The target is the type VI secretion system lipoprotein TssJ from a Rhodocyclaceae bacterium.

Target sequence: MSAFIPSRRNTLSALLCAAVLAVTGCSSTPDPTVVAATIQAEENLNPDATGRPSPLVIRVYELKALSSFKDADFFSLWDSDQQTLGADLVSREEMVLRPGDTNSVQRITKSDTRFIGVVAAYRDLERAVWRASMPVTPEKTTAMNVKLDDRSVTITGGVQ

Starting nanobody binder, numbered sequentially along the chain: QLQLVESGGGLVQAGGSLRLSCTASGSYFYIGWFRQGPGKEREFVAYINVDSGSTYYADSVKGRFTISRDNAKNTLYLQMNSLKSEDTAVYYCAAVPPGSAGLDRVWGKGTRVTVSS

Predicted structure:
Amino acid sequence: MSAFIPSRRNTLSALLCAAVLAVTGCSSTPDPTVVAATIQAEENLNPDATGRPSPLVIRVYELKALSSFKDADFFSLWDSDQQTLGADLVSREEMVLRPGDTNSVQRITKSDTRFIGVVAAYRDLERAVWRASMPVTPEKTTAMNVKLDDRSVTITGGVQ
Amino acid sequence: QLQLVESGGGLVQAGGSLRLSCTASGSYFYIGWFRQGPGKEREFVAYINVDSGSTYYADSVKGRFTISRDNAKNTLYLQMNSLKSEDTAVYYCAAVPPGSAGLDRVWGKGTRVTVSS
């Protein structure tokens, strides 16, 4: 009558292999936070004193919060954005738009980004709506349409 | 080629007044003043849009400073009244040439203002 001692080395080896496979299979990588933007400049963009459309420089900010961005006057924000935004500033990018330009950009944001802010250096600042912002959802793709018309920047969109 | 030369800086007691001048050689559609205090970033003071005549002031100087321009002399002025110690800075004239995108500026070399208590 044979001994019924199960192979404890085989049982322990099987358990250790299963534990190792379970640990290696449990790695968790957060989904990236993505912004997918379409930036549209109208044909009548940024007119000069004679009504001729002109190029427009915009800045796209990644922000943790909106209070400093929304409270600043244009020149304080445009000329001293690091000091003005302080801890709210995550990153920035600058681009030049020509009348009628359409650009599509996709970016993986920093993990602490909560908003996109756009500032447009319109010639006619007195009449312009030169600032817009929109929330960004962490670990999701946020689609944005950034429209720049003659004197206004607007952002529409949401989580996809 | 746009060039800017500031003058009129100096030492003044708190509560006093000072007038800065900036003579421009060339064309622009914005011209104004910035300042840099000790250990600080350069900050906006005042601008004028020469096309519309609109003026812009930083909150810290509203009601105390007046920007004006003599078009015939191509000269910008900053009248500074009720000066405070925090107004101590190098004051820079800056102008945006007509062909500039993004409000890029040409800068003067600056004029120093010191406000003593």
């Amino acid at each position: 009558m044979s001994a019924f001692i199960p192979s404890r080395r085989n049982t322990l080896s099987a358990l250790l292999c299963a534990a190792v496979l379970a640990v290696t299979g449990c790695s968790s990588t957060p989904d990236p936070t993505v912004v997918a933007a379409t930036i549209q400049a109208e044909e009548n963009l940024n007119p000069d004193a004679t009504g001729r459309p002109s190029p427009l420089v915009i800045r796209v900010y990644e922000l943790k919060a909106l209070s400093s961005f929304k409270d600043a006057d244009f020149f304080s924000l445009w000329d001293s954005d690091q000091q003005t935004l302080g801890a709210d500033l995550v990153s920035r990018e600058e681009m030049v738009l020509r009348p009628g330009d359409t650009n599509s950009v996709q970016r993986i944001t920093k993990s602490d980004t909560r908003f996109i802010g756009v500032v447009a250096a319109y010639r006619d600042l007195e009449r312009a709506v030169w600032r817009a912002s929109m929330p960004v959802t962490p670990e999701k793709t946020t689609a944005m349409n950034v429209k720049l018309d003659d004197r206004s920047v607007t952002i529409t969109g949401g989580v996809q | 080629q746009l060039q800017l030369v500031e003058s009129g800086g100096g030492l003044v007691q708190a509560g006093g007044s000072l007038r800065l001048s900036c003579t421009a050689s060339g064309s622009y559609f914005y011209i104004g003043w910035f300042r840099q205090g000790p250990g600080k970033e350069r900050e906006f003071v005042a601008y004028i849009n020469v096309d519309s005549g609109s003026t812009y002031y930083a909150d810290s100087v509203k009601g105390r400073f007046t920007i004006s321009r003599d078009n015939a002399k191509n000269t910008l002025y900053l009248q500074m009244n009720s000066l405070k110690s925090e107004d101590t800075a190098v004051y820079y004239c800056a102008a945006v040439p007509p062909g500039s995108a993004g409000l890029d500026r040409v800068w003067g070399k600056g004029t120093r203002v010191t406000v003593s208590s």

All structures and outcomes described here are a model's predictions, plausible but not verified by measurement.

Binder R105 forms a salt bridge with target D79. Is R105Y predicted to weaken or strengthen the association?

Result: Weakens it greatly, so the starting sequence remains the template, the best design so far. The model cannot place the variant reliably, probably because tyrosine offers no positive charge to pair with the aspartate.

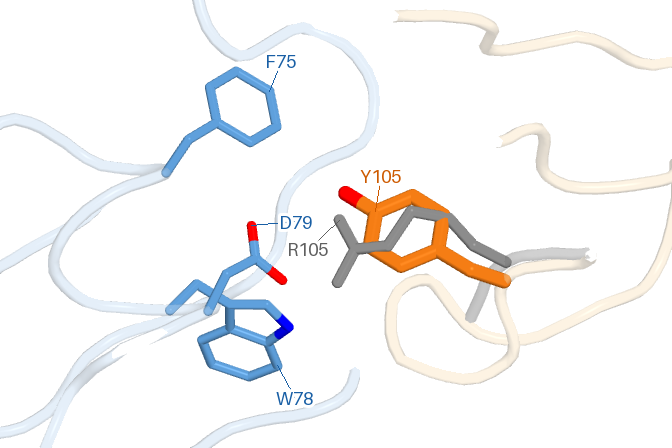
R105Y overlaid on the template's pose, with the old side chain gray, the new one orange and target F75, W78 and D79 blue. Here and below, any dashes link polar atoms that lie close in one sampled model; some don't hold up in repeat predictions, and the text doesn't count them.

Binder S52 has no consistent contact with the target. Good or bad for predicted binding: S52D?

Result: Neither, and the template stays. The aspartate forms a salt bridge with target R127 but lies near target D124, so attraction and repulsion may cancel.

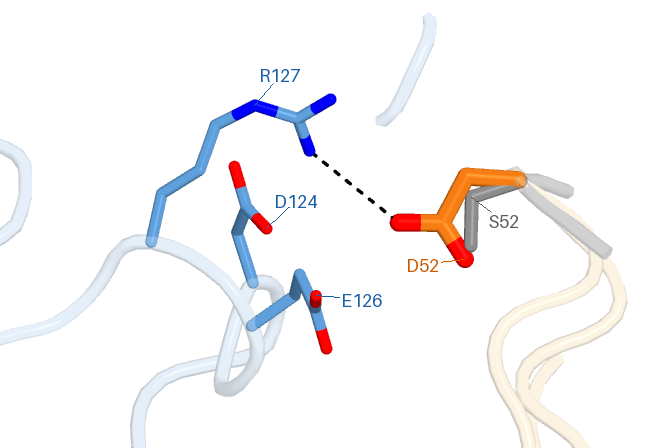
S52D with target D124, E126 and R127.

Binder Y30 hydrogen-bonds to the backbone of target R123 and rests against target L125. How does Y30P change predicted affinity?

Result: Probably lowers it sharply, and the design is dropped. No dependable binding arrangement emerges. Proline lacks tyrosine's reach and hydroxyl, and may also distort the binder's backbone.

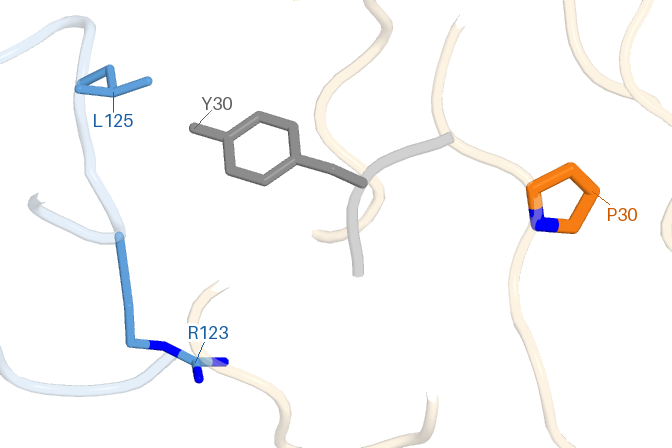
Y30P overlaid on the template's pose, with target R123 and L125.

The backbone of binder P98 hydrogen-bonds to R123, in a target loop. Is P98N expected to retain less affinity than the template?

Result: No, about the same, and proline stays. Asparagine only grazes target R123, suggesting that proline is not essential here.

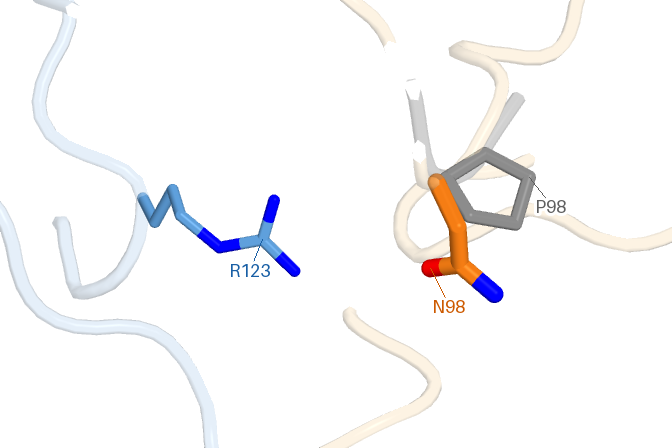
P98N with target R123.

Returning to binder R105 and its salt bridge with target D79, does R105L help or hurt modelled binding?

Result: Hurts badly, so arginine remains. As with tyrosine, the model finds no convincing placement. Both uncharged replacements fail, which points to the charge as the important feature.

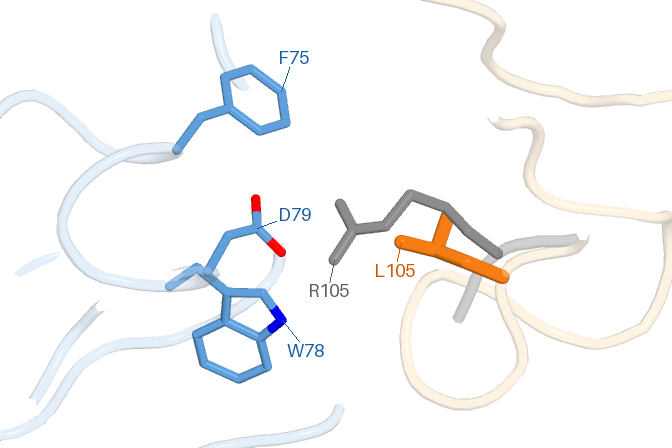
R105L overlaid on the template's pose, with target F75, W78 and D79.

Binder A101 just reaches V57, on a target strand. Is A101I predicted to be beneficial, detrimental or neutral?

Result: Beneficial, and this design becomes the template. Isoleucine brushes target P55, V57 and V96, although binder Y30 loses its hydrogen bond to the target R123 backbone. The larger side chain probably covers more of this hydrophobic patch.

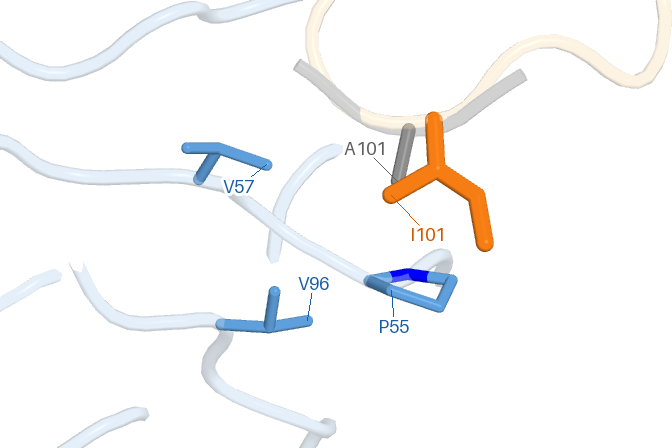
A101I with target P55, V57 and V96.

Binder Y47 lies against F75, on a target helix. Does Y47V weaken or strengthen the computed association?

Result: Strengthens it greatly, giving a new template. Valine still meets target F75. Binder Y30 regains its bond to the target R123 backbone and adds one to target E126, while binder S54 loses its own to E126. The smaller side chain may let the surfaces settle together better.

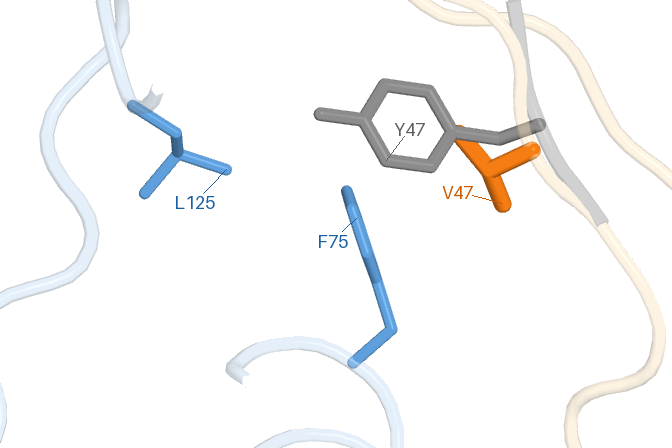
Y47V with target F75 and L125.

Binder I101 lightly contacts target P55, V57 and V96. Good or bad for modelled binding: I101V?

Result: Neither, so isoleucine is kept. Valine skims the same residues, suggesting that either branched hydrophobic side chain suits this patch.

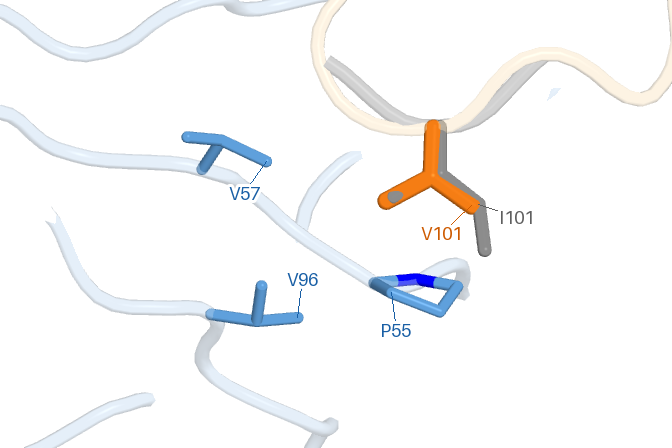
I101V with target P55, V57 and V96.

Binder Y30 now sits against target F75 and L125, and hydrogen-bonds to target E126 and the backbone of R123 and L125. How does Y30S change expected affinity?

Result: Probably lowers it, and tyrosine stays. Serine makes no lasting contact, and binder N49 no longer packs against target E126. Binder S54 gains a bond to E126 and binder I101 settles onto target V96, but these apparently cannot replace the tyrosine's contacts.

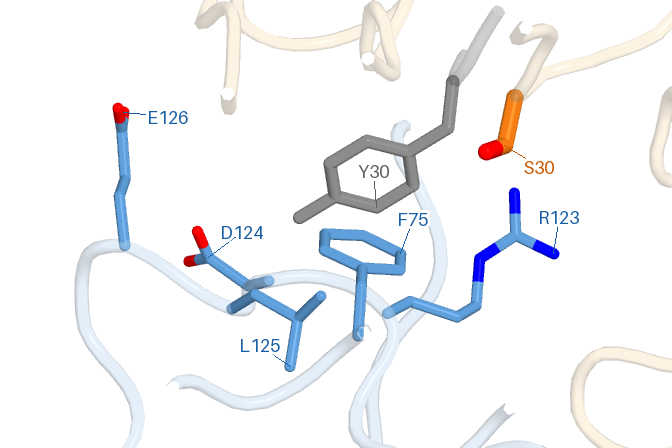
Y30S with target F75, R123, L125 and E126.

Binder L103 nestles against target F74 and A121. Does L103F retain less predicted affinity than the template?

Result: No, about the same, and the template is unchanged. Phenylalanine keeps those partners and adds target F75 and L125, while binder S54 bonds to target E126 and binder I101 presses on target V57. The contacts do not explain why no gain follows.

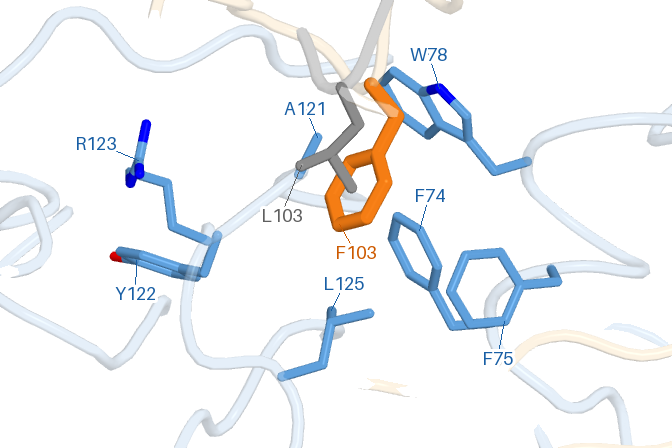
L103F with target F74, F75, A121 and L125.

Binder F29 rests on target R123, while binder S52 and S100 graze target E126 and R123, respectively. Do F29M, S52M and S100R together help or hurt predicted binding?

Result: They hurt greatly, and none is kept. M29 only brushes target R123, M52 skims target R127, and R100 finds no stable partner. Hydrogen bonds from binder Y30 to target L125 and binder P98 to target R123 disappear. Looser contact with this stretch may be responsible, but no single substitution can be blamed.

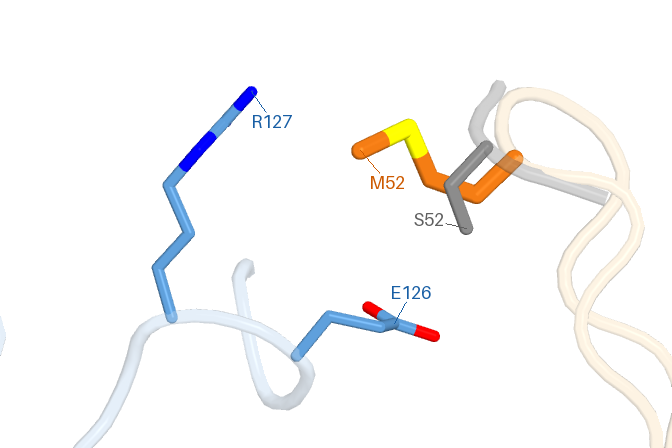
S52M with target E126 and R127.

The ring of binder F29 lies against target R123. Choose one label for the predicted effect of F29Y: beneficial, detrimental or neutral.

Result: Neutral, so the template stands. Tyrosine also lies against the arginine, and its hydroxyl seems to add little.

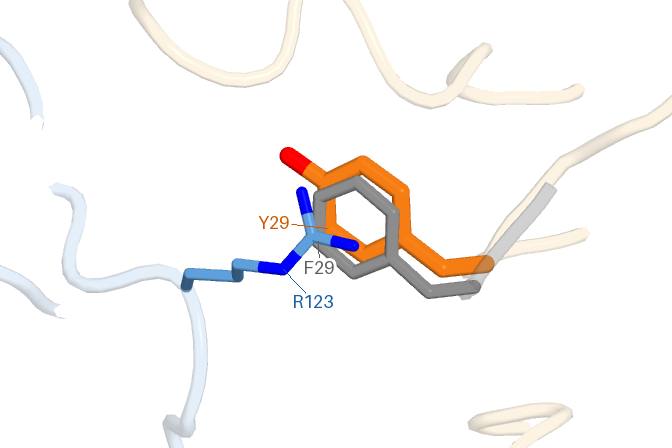
F29Y with target R123.

Binder P97 has no consistent target contact, I101 brushes target P55, V57 and V96, and binder L103 meets target F74 and A121. Do P97L, I101A and L103I weaken or strengthen the modelled association?

Result: They weaken it greatly and are discarded. L97 still has no regular partner, A101 just reaches target E94, and I103 keeps leucine's partners. Binder Y30 and Y56 lose hydrogen bonds to target E126, as does binder P98 to target R123. The substitutions may jointly reshape the binder loop that carries them.

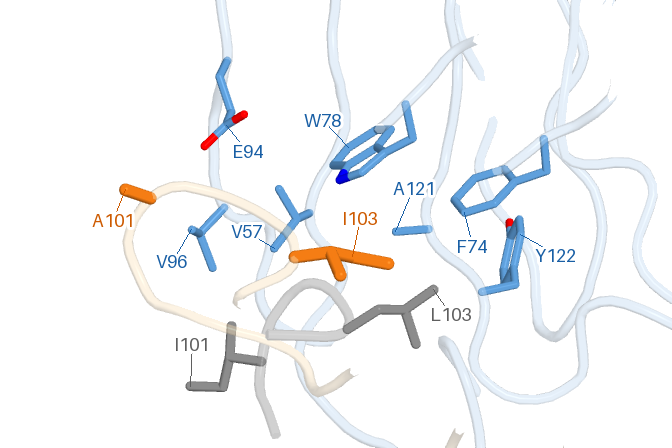
L103I and I101A with target V57, F74, E94, V96 and A121.

Binder N49 both packs against and hydrogen-bonds to target E126. Good or bad for computed binding: N49P?

Result: Very bad, so asparagine remains. Proline makes no sustained contact, and binder Y30 and Y56 also lose their bonds to target E126, though binder S54 gains one. Asparagine probably helps organize the polar groups around this glutamate.

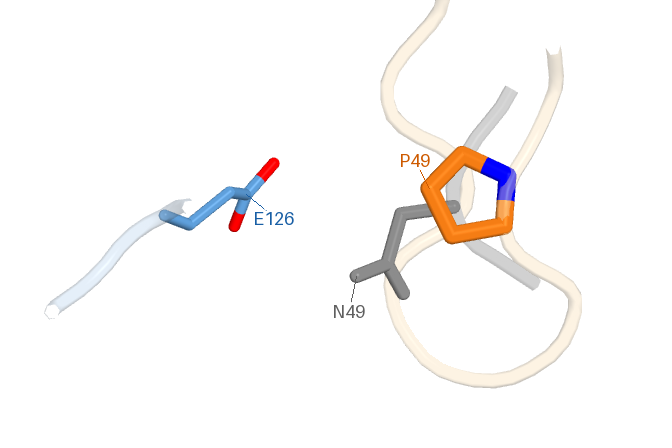
N49P with target E126.

Binder F29 contacts target R123, binder S54 lies against target E126, and binder L103 meets target F74 and A121. How do F29Y, S54A and L103F change predicted affinity?

Result: They probably raise it, and this design becomes the template. Y29 and A54 keep the same partners, while F103 adds target F75 and L125. Binder D51 gains a salt bridge with target R123, and binder I101 sits more firmly on target V57 and V96. Bonds from binder Y30 to target E126 and binder P98 to target R123 are lost. Since F29Y and L103F are each neutral alone, the gain may come from S54A or from the combination.

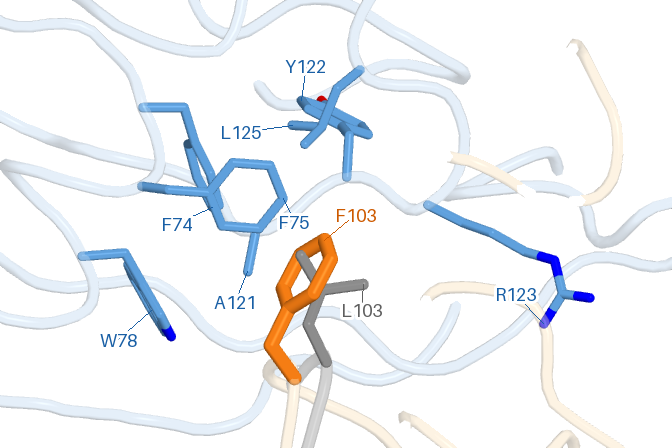
L103F with target F74, F75, A121 and L125.

Binder F103 now spans target F74, F75, A121 and L125. Is F103I expected to retain less affinity than the template?

Result: Yes, far less, and phenylalanine stays. Isoleucine contacts target F74, W78 and A121 but misses F75 and L125. Binder D51 loses its salt bridge, and the binder G102 backbone loses its bond to target W78. Leucine matches phenylalanine in an earlier template, so isoleucine's branching near the backbone may matter more than its size.

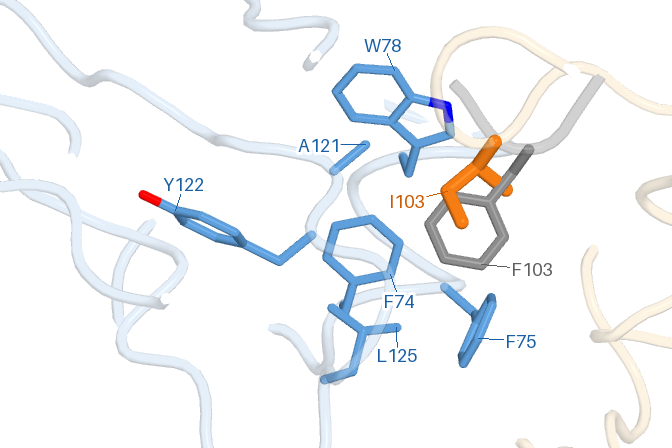
F103I with target F74, F75, W78, A121 and L125.

Binder N49 hydrogen-bonds to target E126, binder A54 rests against that glutamate, and binder I101 covers target P55, V57 and V96. Do N49S, A54S and I101G help or hurt modelled binding?

Result: They hurt severely and are not kept. The model cannot settle on a bound arrangement. Shortening a polar contact while removing a hydrophobic one may be the cause, though the effects cannot be separated.

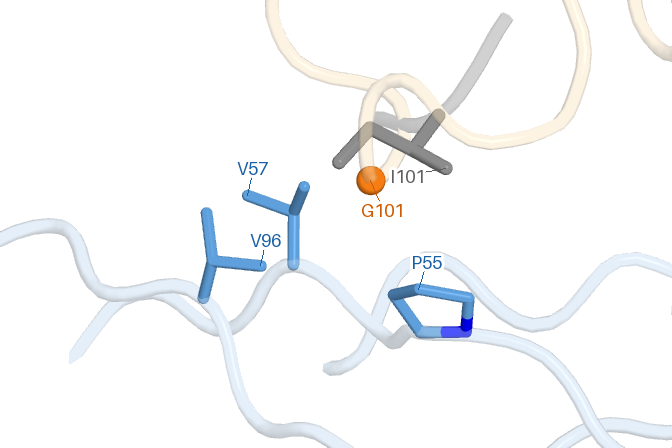
I101G with target P55, V57 and V96.

Binder Y29 lies on target R123, the binder G102 backbone bonds to target W78, and binder F103 contacts target F74, F75, A121 and L125. Are Y29W, G102I and F103Y together predicted to be beneficial, detrimental or neutral?

Result: Strongly detrimental, so the template stands. W29 stays on target R123, but I102 now meets target V57, F74, W78 and A121, while Y103 moves to target V57 and E94. Binder Y30 loses its bond to the target L125 backbone. Bulk at 102 may displace the neighbouring ring, but none of these substitutions is tested alone.

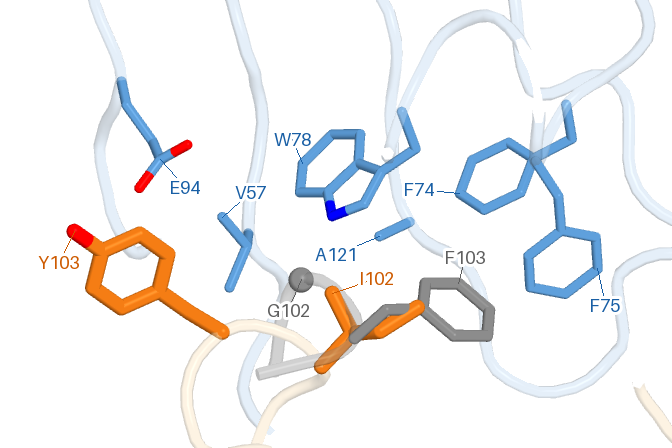
F103Y and G102I, with the template overlaid on the new pose, beside target V57, F74, W78, E94 and A121.

The best design overall carries F29Y, Y47V, S54A, A101I and L103F, and is predicted to bind far better than the starting nanobody.

Final sequence: QLQLVESGGGLVQAGGSLRLSCTASGSYYYIGWFRQGPGKEREFVAVINVDSGATYYADSVKGRFTISRDNAKNTLYLQMNSLKSEDTAVYYCAAVPPGSIGFDRVWGKGTRVTVSS

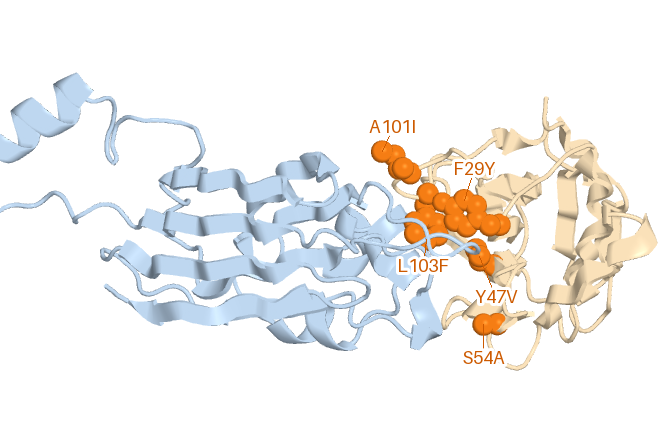
The final complex, with the target pale blue, the binder pale orange and side chains that differ from the start as orange spheres.

The predictions favor a binder that combines well-fitted hydrophobic side chains with specific polar contacts. Target F75 is met by binder Y30, F44, V47, Y56 and F103, and compact valine in place of tyrosine at 47 gives the largest single gain. Binder position 101 favors isoleucine or valine against target P55, V57 and V96. Position 103 suits phenylalanine or leucine against target F74 and A121, beside a glycine at 102 whose backbone bonds to target W78.

Among polar contacts, the predictions favor binder R105 opposite target D79, binder N49 at target E126, and binder Y30 reaching the backbone of target R123 and L125. Target R123 also pairs with binder D51 and accepts phenylalanine or tyrosine at binder position 29. In the binder, the predictions argue against uncharged residues at 105, proline or serine at 30, proline at 49 and isoleucine at 103. Glycine at 101 and bulk at 102 also look risky, although that evidence comes only from combined substitutions.